Designing a minibinder against a translin family protein

The target is a translin family protein from a Candidatus Woesearchaeota archaeon.

Target sequence: MINKKEFHNIRKDLENFEEKREQVIQLSREIITLSKQIIYSIHRDELNLVPPLITKIKAKVKSLPPSHHDTDIYKVALQEYAEALAYYHFVKDKKLVLRKELGLDSECYLLGLCDFTGELVRKATTHIIQGNTKEAEEIRRFVEDLYGEFIKFNFRNGDLRKKTDMLRGNLRRLEEIMVNVKLRG

Starting binder: LAEEAEKLTYDYDDEEMEIFNEYAGTDEGTKKYEKLDEKAMDRFEDRLFKLAIAALDERAKEKKKKQ

Predicted structure:
């Protein structure tokens, strides 16, 4: 004979799981949106707009439920978060933000740093357009040093290896820009 | 040129979010979002690079005039 109390408890458990999944999805969307707003503001040299966005995004990240979700969307959101905060602190403080300051696991942090170097290519290219050649060379040197640390990990496959290859490509783009500067100098 | 570069934005941000919202919660949707982001970034970088070359060429011309 079927135990109806047990099946009632299973239904409640499944309902709670679905509610948490929906909460994770919604928070992840908000984190991604805030991350893109931060990056956009930095590219427009509107750094004064960023601190309120950082307050909001950090609160959203803290609100994420613990792990054990059946979706990877929160991983994308945390990578975007790392990218945005790394870019902000690089532009504002000339420093690489620490993993512990972001409260992220190593994989999300490193994947976010790889995407952050794409924003640095964009920033360096804009610097060249503006006549800021020193700043573009500083970015190239920073990305070169970061790539040097990434190859020490010796990633063999997976997302981190793929992103390391993209980081190498970003370094090549920065080197190409600086060669063009010298060829026209 | 600097004004033109400053106005360049991630023109597909709304499109990315629409795709993200439609496919959120699946591995396929996540990969689709990441691929669109890569393609749009490559296109955007190409546009910026052309503007940077134009700016460098313009400065080289002005340098020659002053010599």
């Amino acid at each position: 004979m079927i135990n109806k109390k047990e099946f009632h408890n299973i239904r409640k458990d499944l309902e709670n799981f679905e509610e948490k999944r929906e909460q994770v999805i919604q928070l992840s969307r908000e984190i991604i949106t805030l991350s893109k707003q931060i990056i956009y503001s930095i590219h427009r040299d509107e750094l004064n707009l960023v601190p309120p966005l950082i307050t909001k995004i950090k609160a959203k990240v803290k609100s994420l439920p613990p792990s054990h979700h059946d979706t990877d969307i929160y991983k994308v959101a945390l990578q975007e978060y790392a990218e945005a905060l790394a870019y902000y602190h690089f532009v504002k403080d000339k420093k690489l933000v620490l993993r512990k300051e972001l409260g992220l696991d190593s994989e999300c942090y490193l994947l976010g740093l790889c995407d952050f170097t794409g924003e640095l290519v964009r920033k360096a290219t804009t610097h060249i357009i503006q006549g800021n050649t020193k700043e573009a060379e500083e970015i190239r040197r920073f990305v070169e040093d970061l790539y040097g640390e990434f190859i020490k990990f010796n990633f063999r496959n997976g997302d981190l290896r793929k992103k390391t290859d993209m980081l190498r490509g970003n370094l090549r783009r920065l080197e190409e820009i600086m060669v063009n500067v010298k060829l026209r100098g | 040129l600097a004004e033109e570069a400053e106005k360049l934005t991630y023109d597909y941000d709304d499109e990315e979010m629409e795709i993200f919202n439609e496919y959120a919660g699946t591995d396929e949707g996540t990969k689709k979002y990441e691929k669109l982001d890569e393609k749009a970034m490559d296109r955007f970088e190409d546009r910026l690079f052309k503007l940077a070359i134009a700016a460098l060429d313009e400065r080289a011309k002005e340098k020659k005039k002053k010599q």

All structures and binding effects described here are predicted by computation, and none has been measured in a laboratory.

Trial 1. The edits L48→F and D57→N both fall in the binder's second helix, where L48 rests against target R122 and T125, and D57 forms a salt bridge with target R184. Predicted binding is weaker, so the starting design remains the current lead. The variant cannot be placed reliably on the target. A bulky ring may fit poorly at 48, and asparagine lacks the charge for a salt bridge, but the two effects cannot be separated.

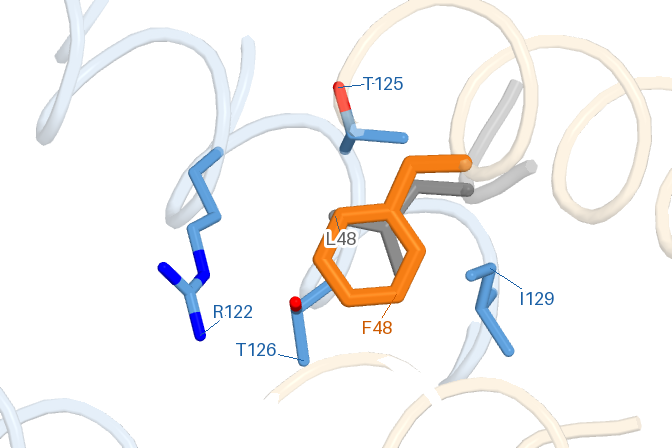
L48→F with target R122, T125, T126 and I129; in all close-ups the old side chain is gray, the new one orange and the target's residues blue. The close-ups each come from a single predicted structure, whose polar contacts are dashed; only those that persist from model to model count as bonds in the text.

Trial 2. A52→S adds a hydroxyl to a second-helix residue that lies against target I128 and I129. The predicted effect is negative, and the edit is dropped. No dependable model of the complex emerges. A plausible reason is that the two isoleucine side chains offer a polar group nothing to replace the water it gives up.

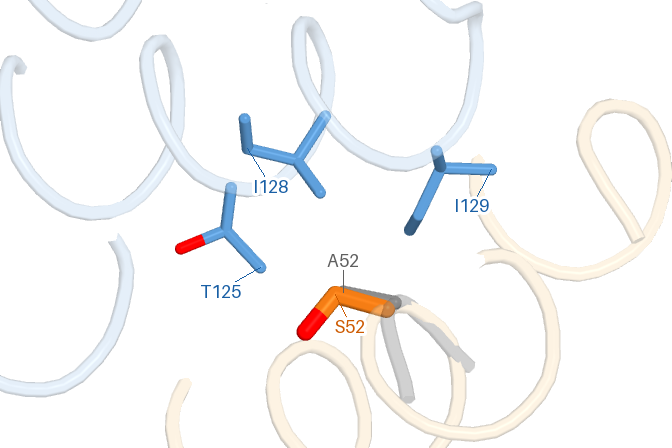
A52→S with target T125, I128 and I129.

Trial 3. L48→Q and L51→A replace two second-helix leucines, the first in contact with target R122 and T125, the second with target I129. Predicted binding is about the same, and the current lead stays. Q48 keeps both contacts and adds hydrogen bonds to target T126 and the backbone of R122. A51 only grazes I129, while binder Y12 gains contact with target Y40. The gains may offset the lost nonpolar contact.

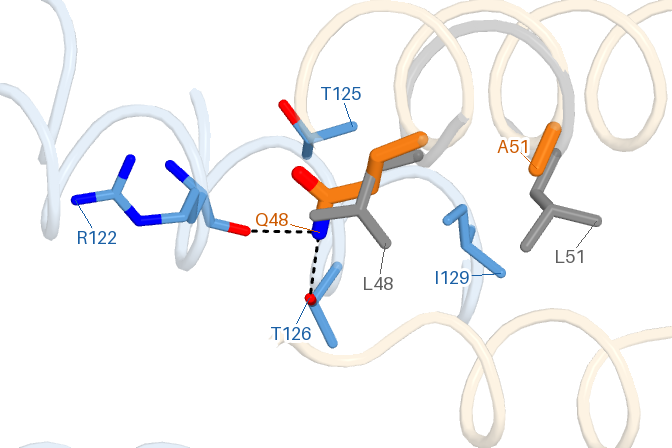
L48→Q and L51→A with target R122, T125, T126 and I129.

Trial 4. This trial pairs N21→K with L56→F. N21, in the first helix, just reaches target R29, while L56, in the second, nestles among target I128, N180, V181 and R184. The pair weakens predicted binding and is set aside. With the binding geometry now uncertain, either edit could be responsible: lysine brings a positive charge near an arginine, and phenylalanine may be too large for the leucine's place.

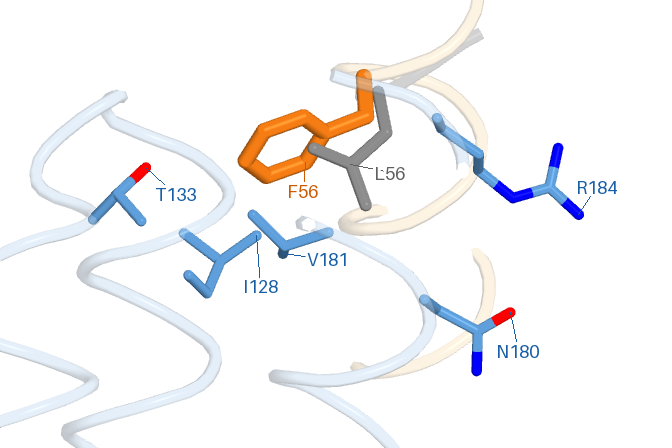
L56→F with target I128, T133, N180, V181 and R184.

Trial 5. T9→S changes a first-helix residue with no consistent target contact, and F44→E changes a second-helix ring that leans on target R122. Predicted binding is stronger, and this design becomes the current lead. S9 brushes target Y40, and E44 meets R122 only lightly. Elsewhere, binder T30 gains contact with target D72, and binder E34 with target V76. A negative charge near R122 may help, but neither edit is tested alone.

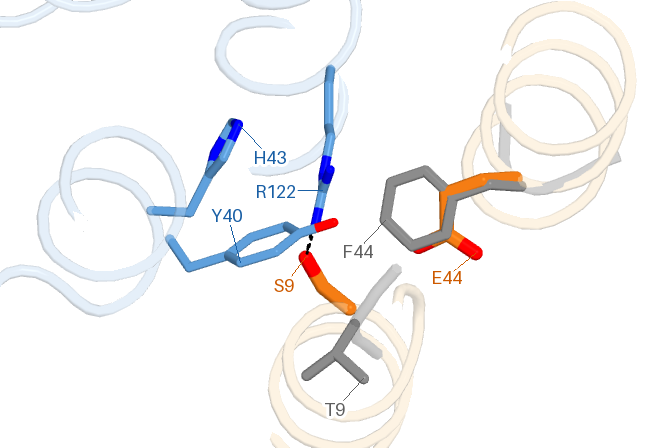
T9→S and F44→E with target Y40, H43 and R122.

Trial 6. A24→Y enlarges a residue in the loop between the helices, where alanine touches target I73, and D57→Q alters the salt-bridge partner of target R184. The predicted effect is negative, so neither is kept. Y24 lies against target I25, R29 and I73 and hydrogen-bonds to the backbone of I25 and R29, whereas Q57 hardly reaches R184. Losing the salt bridge may outweigh the new contacts. That reading fits trial 1, although both trials include a second edit.

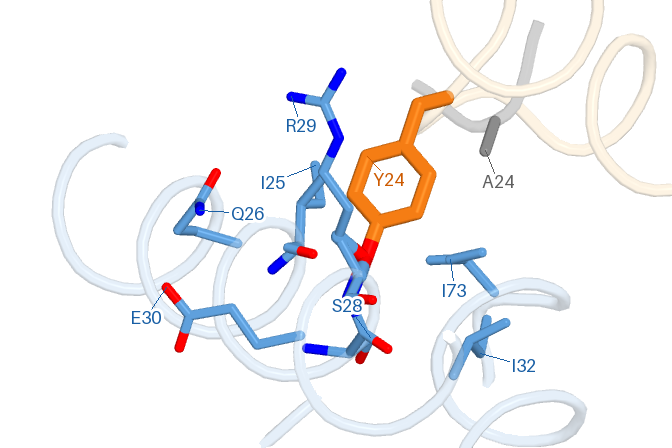
A24→Y with nearby target residues, including I25, R29 and I73.

Trial 7. R59→M replaces a second-helix arginine that hydrogen-bonds to the backbone of target I128 and I129. Predicted binding weakens, and the current lead keeps its arginine. M59 settles against target G131, and binder M41 picks up target G118. Methionine's side chain cannot donate hydrogen bonds, so the likely cost is leaving backbone carbonyls at the end of a target helix without their partner.

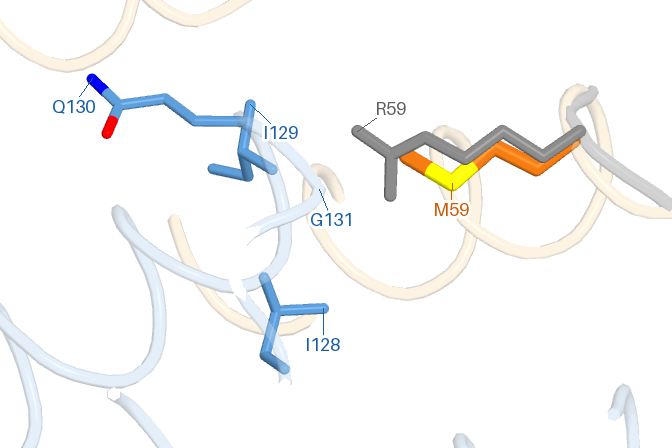
R59→M with target I128, I129, Q130 and G131.

Trial 8. L56→D puts a short, charged side chain in place of the leucine among target I128, N180, V181 and R184. Predicted binding is far weaker, and the edit is discarded. The binder no longer takes a well-defined position. Even with R184 nearby, the site probably needs nonpolar contact with I128 and V181, and partly burying a carboxylate is costly.

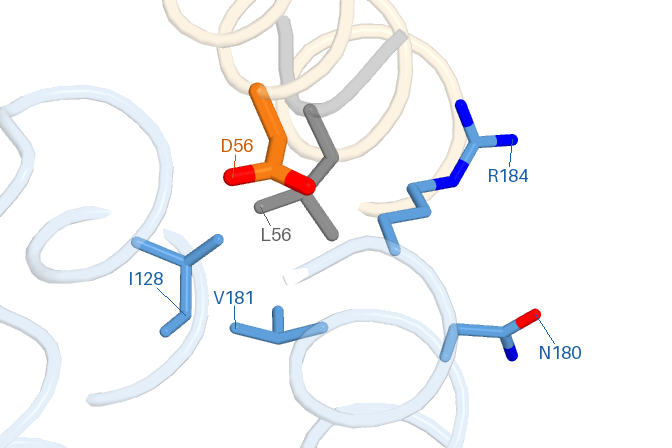
L56→D with target I128, N180, V181 and R184.

Trial 9. N21→Q lengthens, by one carbon, the first-helix amide at the edge of target R29. The predicted effect is roughly neutral, and the current lead is unchanged. Q21 makes the same marginal contact, which suggests that extra reach alone gains little here.

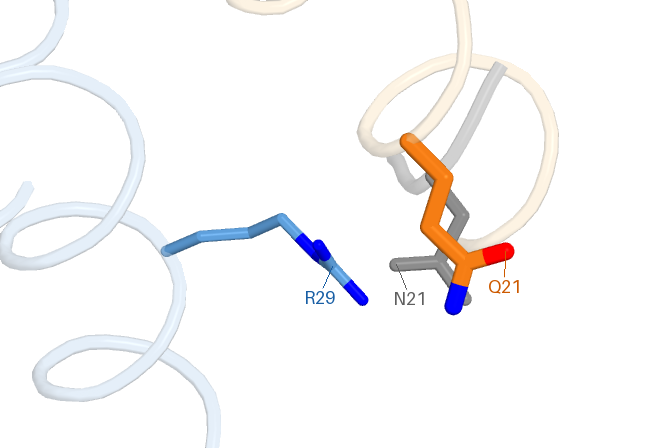
N21→Q with target R29.

Trial 10. D46→W exchanges a second-helix aspartate, salt-bridged to target R173, for a large aromatic residue. Predicted binding is weaker, so D46 stays. W46 makes only glancing contact with R173. Tryptophan can stack against arginine, but here it appears to give up a charge pair for little in return.

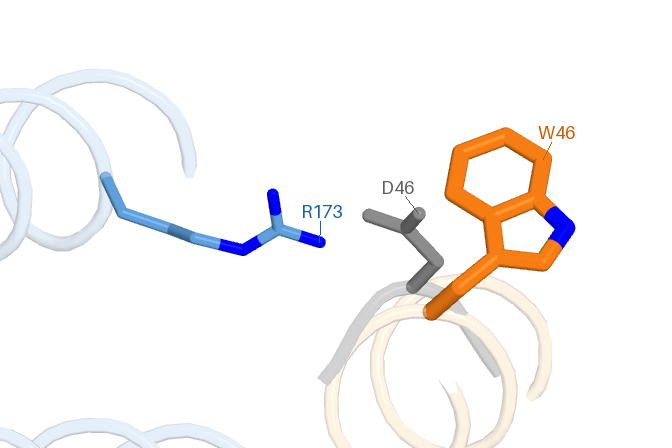
D46→W with target R173.

Trial 11. L1→I changes the binder's first residue, which precedes the first helix and skims target I129. Predicted binding is essentially unchanged, and the edit is not carried forward. I1 sits more fully against I129, but chain ends tend to be mobile, which may limit the value of that contact.

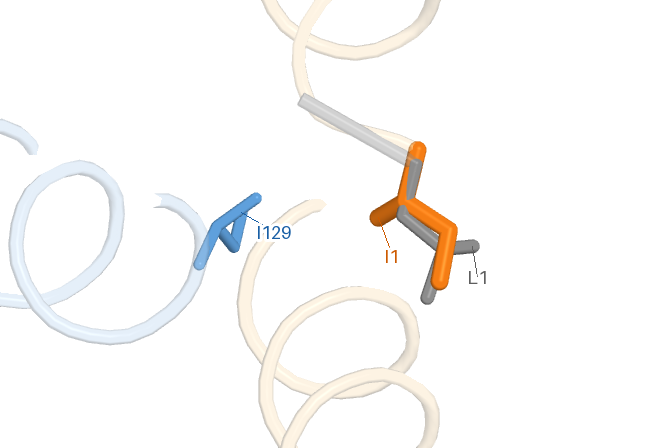
L1→I with target I129.

Trial 12. A52→L and R59→H are made together in the second helix. In the current lead, A52 touches target I128, and R59 hydrogen-bonds to the backbone of I128 and I129. The predicted effect is strongly negative, and both are dropped. The modelled complex is too uncertain to assign contacts. Histidine may be too short to replace arginine's bonds, consistent with trial 7. The branched leucine may also fit poorly, but its own effect is unknown.

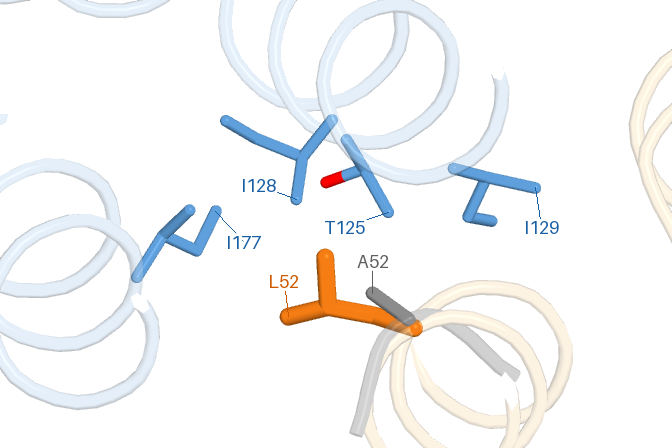
A52→L with target T125, I128, I129 and I177.

Trial 13. D13→Y replaces a first-helix aspartate that has only faint contact with target K36. The predicted effect is positive, making this the current lead. Y13 lies against target K36 and Y40. Binder Y12 also gains contact with target R122, binder Y33 with K36, and the backbone of binder A24 hydrogen-bonds to target R29. The ring probably helps by covering lysine's hydrocarbon stem and the neighboring aromatic surface, which aspartate is too small and polar to do.

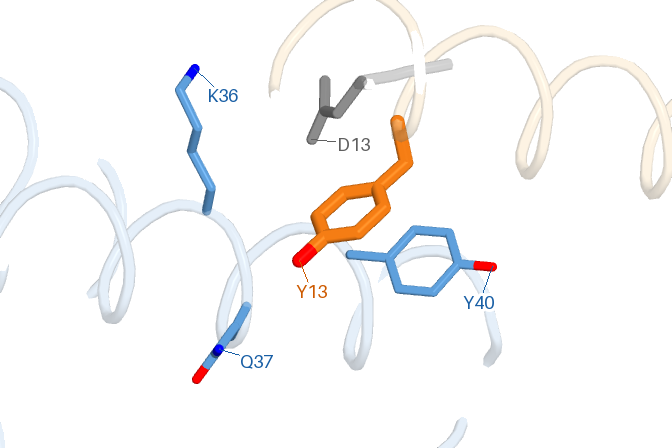
D13→Y with target K36, Q37 and Y40.

Trial 14. D27→F is an edit near the start of the second helix. D27 rests against target D72 and hydrogen-bonds to its backbone, although the two carry the same charge. Predicted binding comes out weaker, and D27 is retained. F27 has little contact with D72. Binder T30 loses target I73 and V76, and binder Y33 loses a hydrogen bond to target E80, though binder E44 gains a salt bridge with target R122. The aspartate seems to position this end of the helix, a role worth more than relief from charge repulsion.

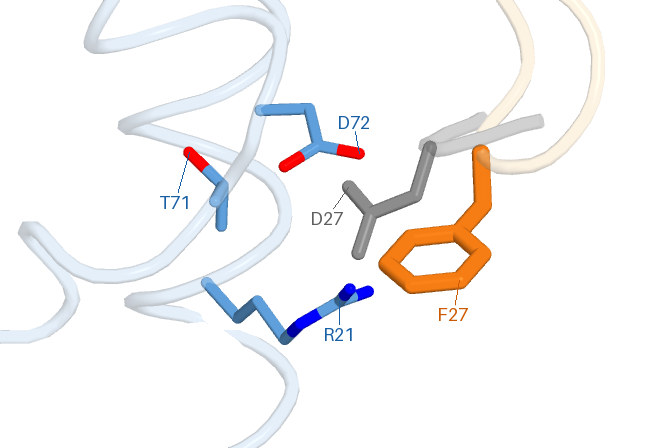
D27→F with target R21, T71 and D72.

Trial 15. E34→Q and A52→M both alter the second helix, where E34 contacts target V76 and A52 contacts target I128. Together they strengthen predicted binding and become part of the current lead. Q34 only brushes V76, while M52 extends across target T125, I128, I129 and I177. Binder I53 gains contact with target R184. The losses are the salt bridge from binder D42 to target R173, and the contacts of binder L51 with target I129 and binder Y10 with target R44. Flexible methionine plausibly fills nonpolar space that alanine leaves open, but removing the charge at 34 may also contribute.

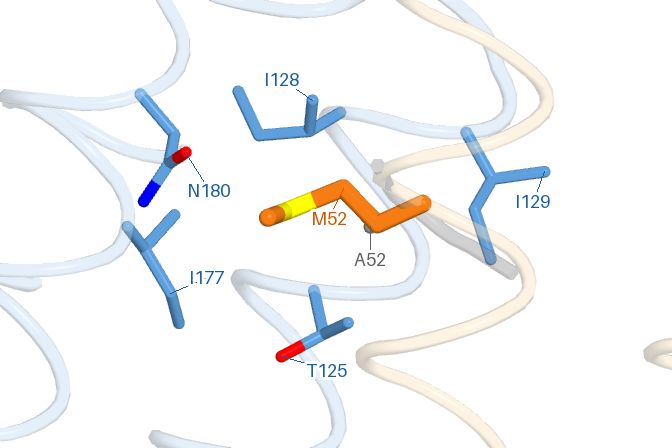
A52→M with target T125, I128, I129, I177 and N180.

Trial 16. Y10→A removes a first-helix ring that makes slight contact with target Y40. Predicted binding is stronger, and the edit joins the current lead. A10 still grazes Y40, and binder N21 gains a hydrogen bond to target R29. The local contacts do not explain the gain. Alanine favors helices and may let this one settle better.

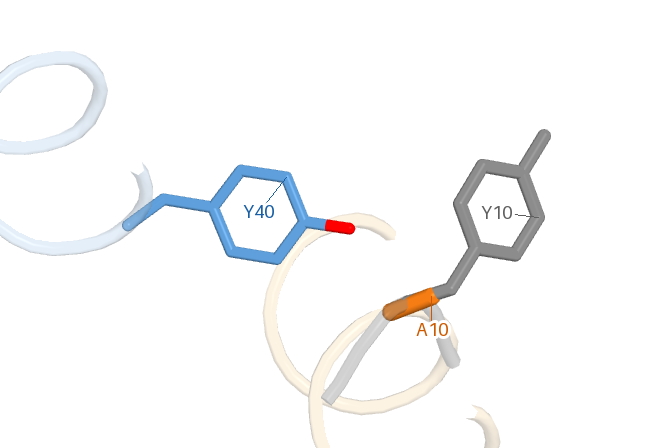
Y10→A with target Y40.

Trial 17. L56→Q substitutes a neutral, polar side chain for the leucine held by target I128, N180, V181 and R184. The predicted effect is large and negative, so L56 stays. Q56 keeps contact with I128 and R184 and hydrogen-bonds to N180, but loses V181. Binder I53 also loses N180, and binder E44 loses its salt bridge with target R122. Together with trial 8, this suggests that a polar group, charged or not, is a poor substitute for leucine's nonpolar fit.

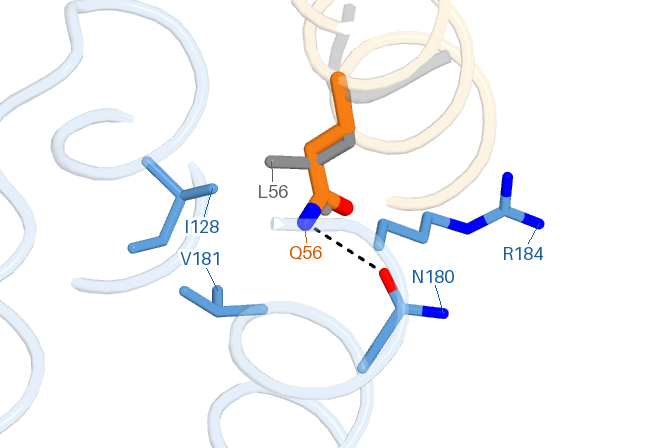
L56→Q with target I128, N180, V181 and R184.

The best design overall comes from trial 16 and carries T9→S, Y10→A, D13→Y, E34→Q, F44→E and A52→M. Its predicted binding is far stronger than that of the starting design, and its interface is modelled with confidence.

Final binder: LAEEAEKLSADYYDEEMEIFNEYAGTDEGTKKYQKLDEKAMDREEDRLFKLMIAALDERAKEKKKKQ

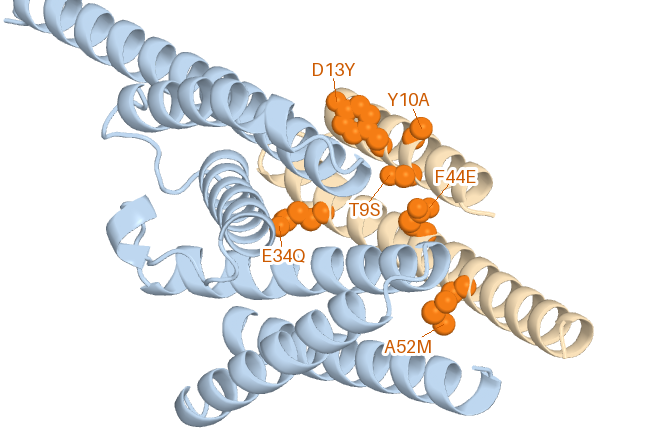
The whole final complex, with the target in pale blue, the binder in pale orange and side chains that differ from the start as orange spheres.

The predictions favor a nonpolar face on the binder's second helix, covering target T125, I128, I129, I177 and V181. Leucine at binder position 56 fares better than either polar replacement tested alone. At 52, serine is unfavorable, while methionine makes broad contact as part of a successful pair of edits. Binder L48, F49 and I53 complete this face, although 48 accepts glutamine when 51 is alanine.

Around that face, the predictions favor acidic side chains opposite the target's arginines: binder E44 at R122, E45 and D46 at R173, and D57 at R184. Only the D46 pairing is tested in isolation. Binder position 59 appears to need a long hydrogen-bond donor, such as arginine, for the backbone of target I128 and I129.

On the first helix, the predictions favor tyrosine at 13, against target K36, Q37 and Y40, and alanine over tyrosine at 10. Binder E16 and F20, left unedited, contact target K36 and the R29 and I32 surface, respectively. At the start of the second helix, aspartate at 27 is preferred to phenylalanine despite its closeness to target D72. The changes to avoid, by these predictions, are polar groups at 52 or 56 and hydrophobic replacements that sacrifice a salt bridge or backbone hydrogen bond at 27, 46 or 59.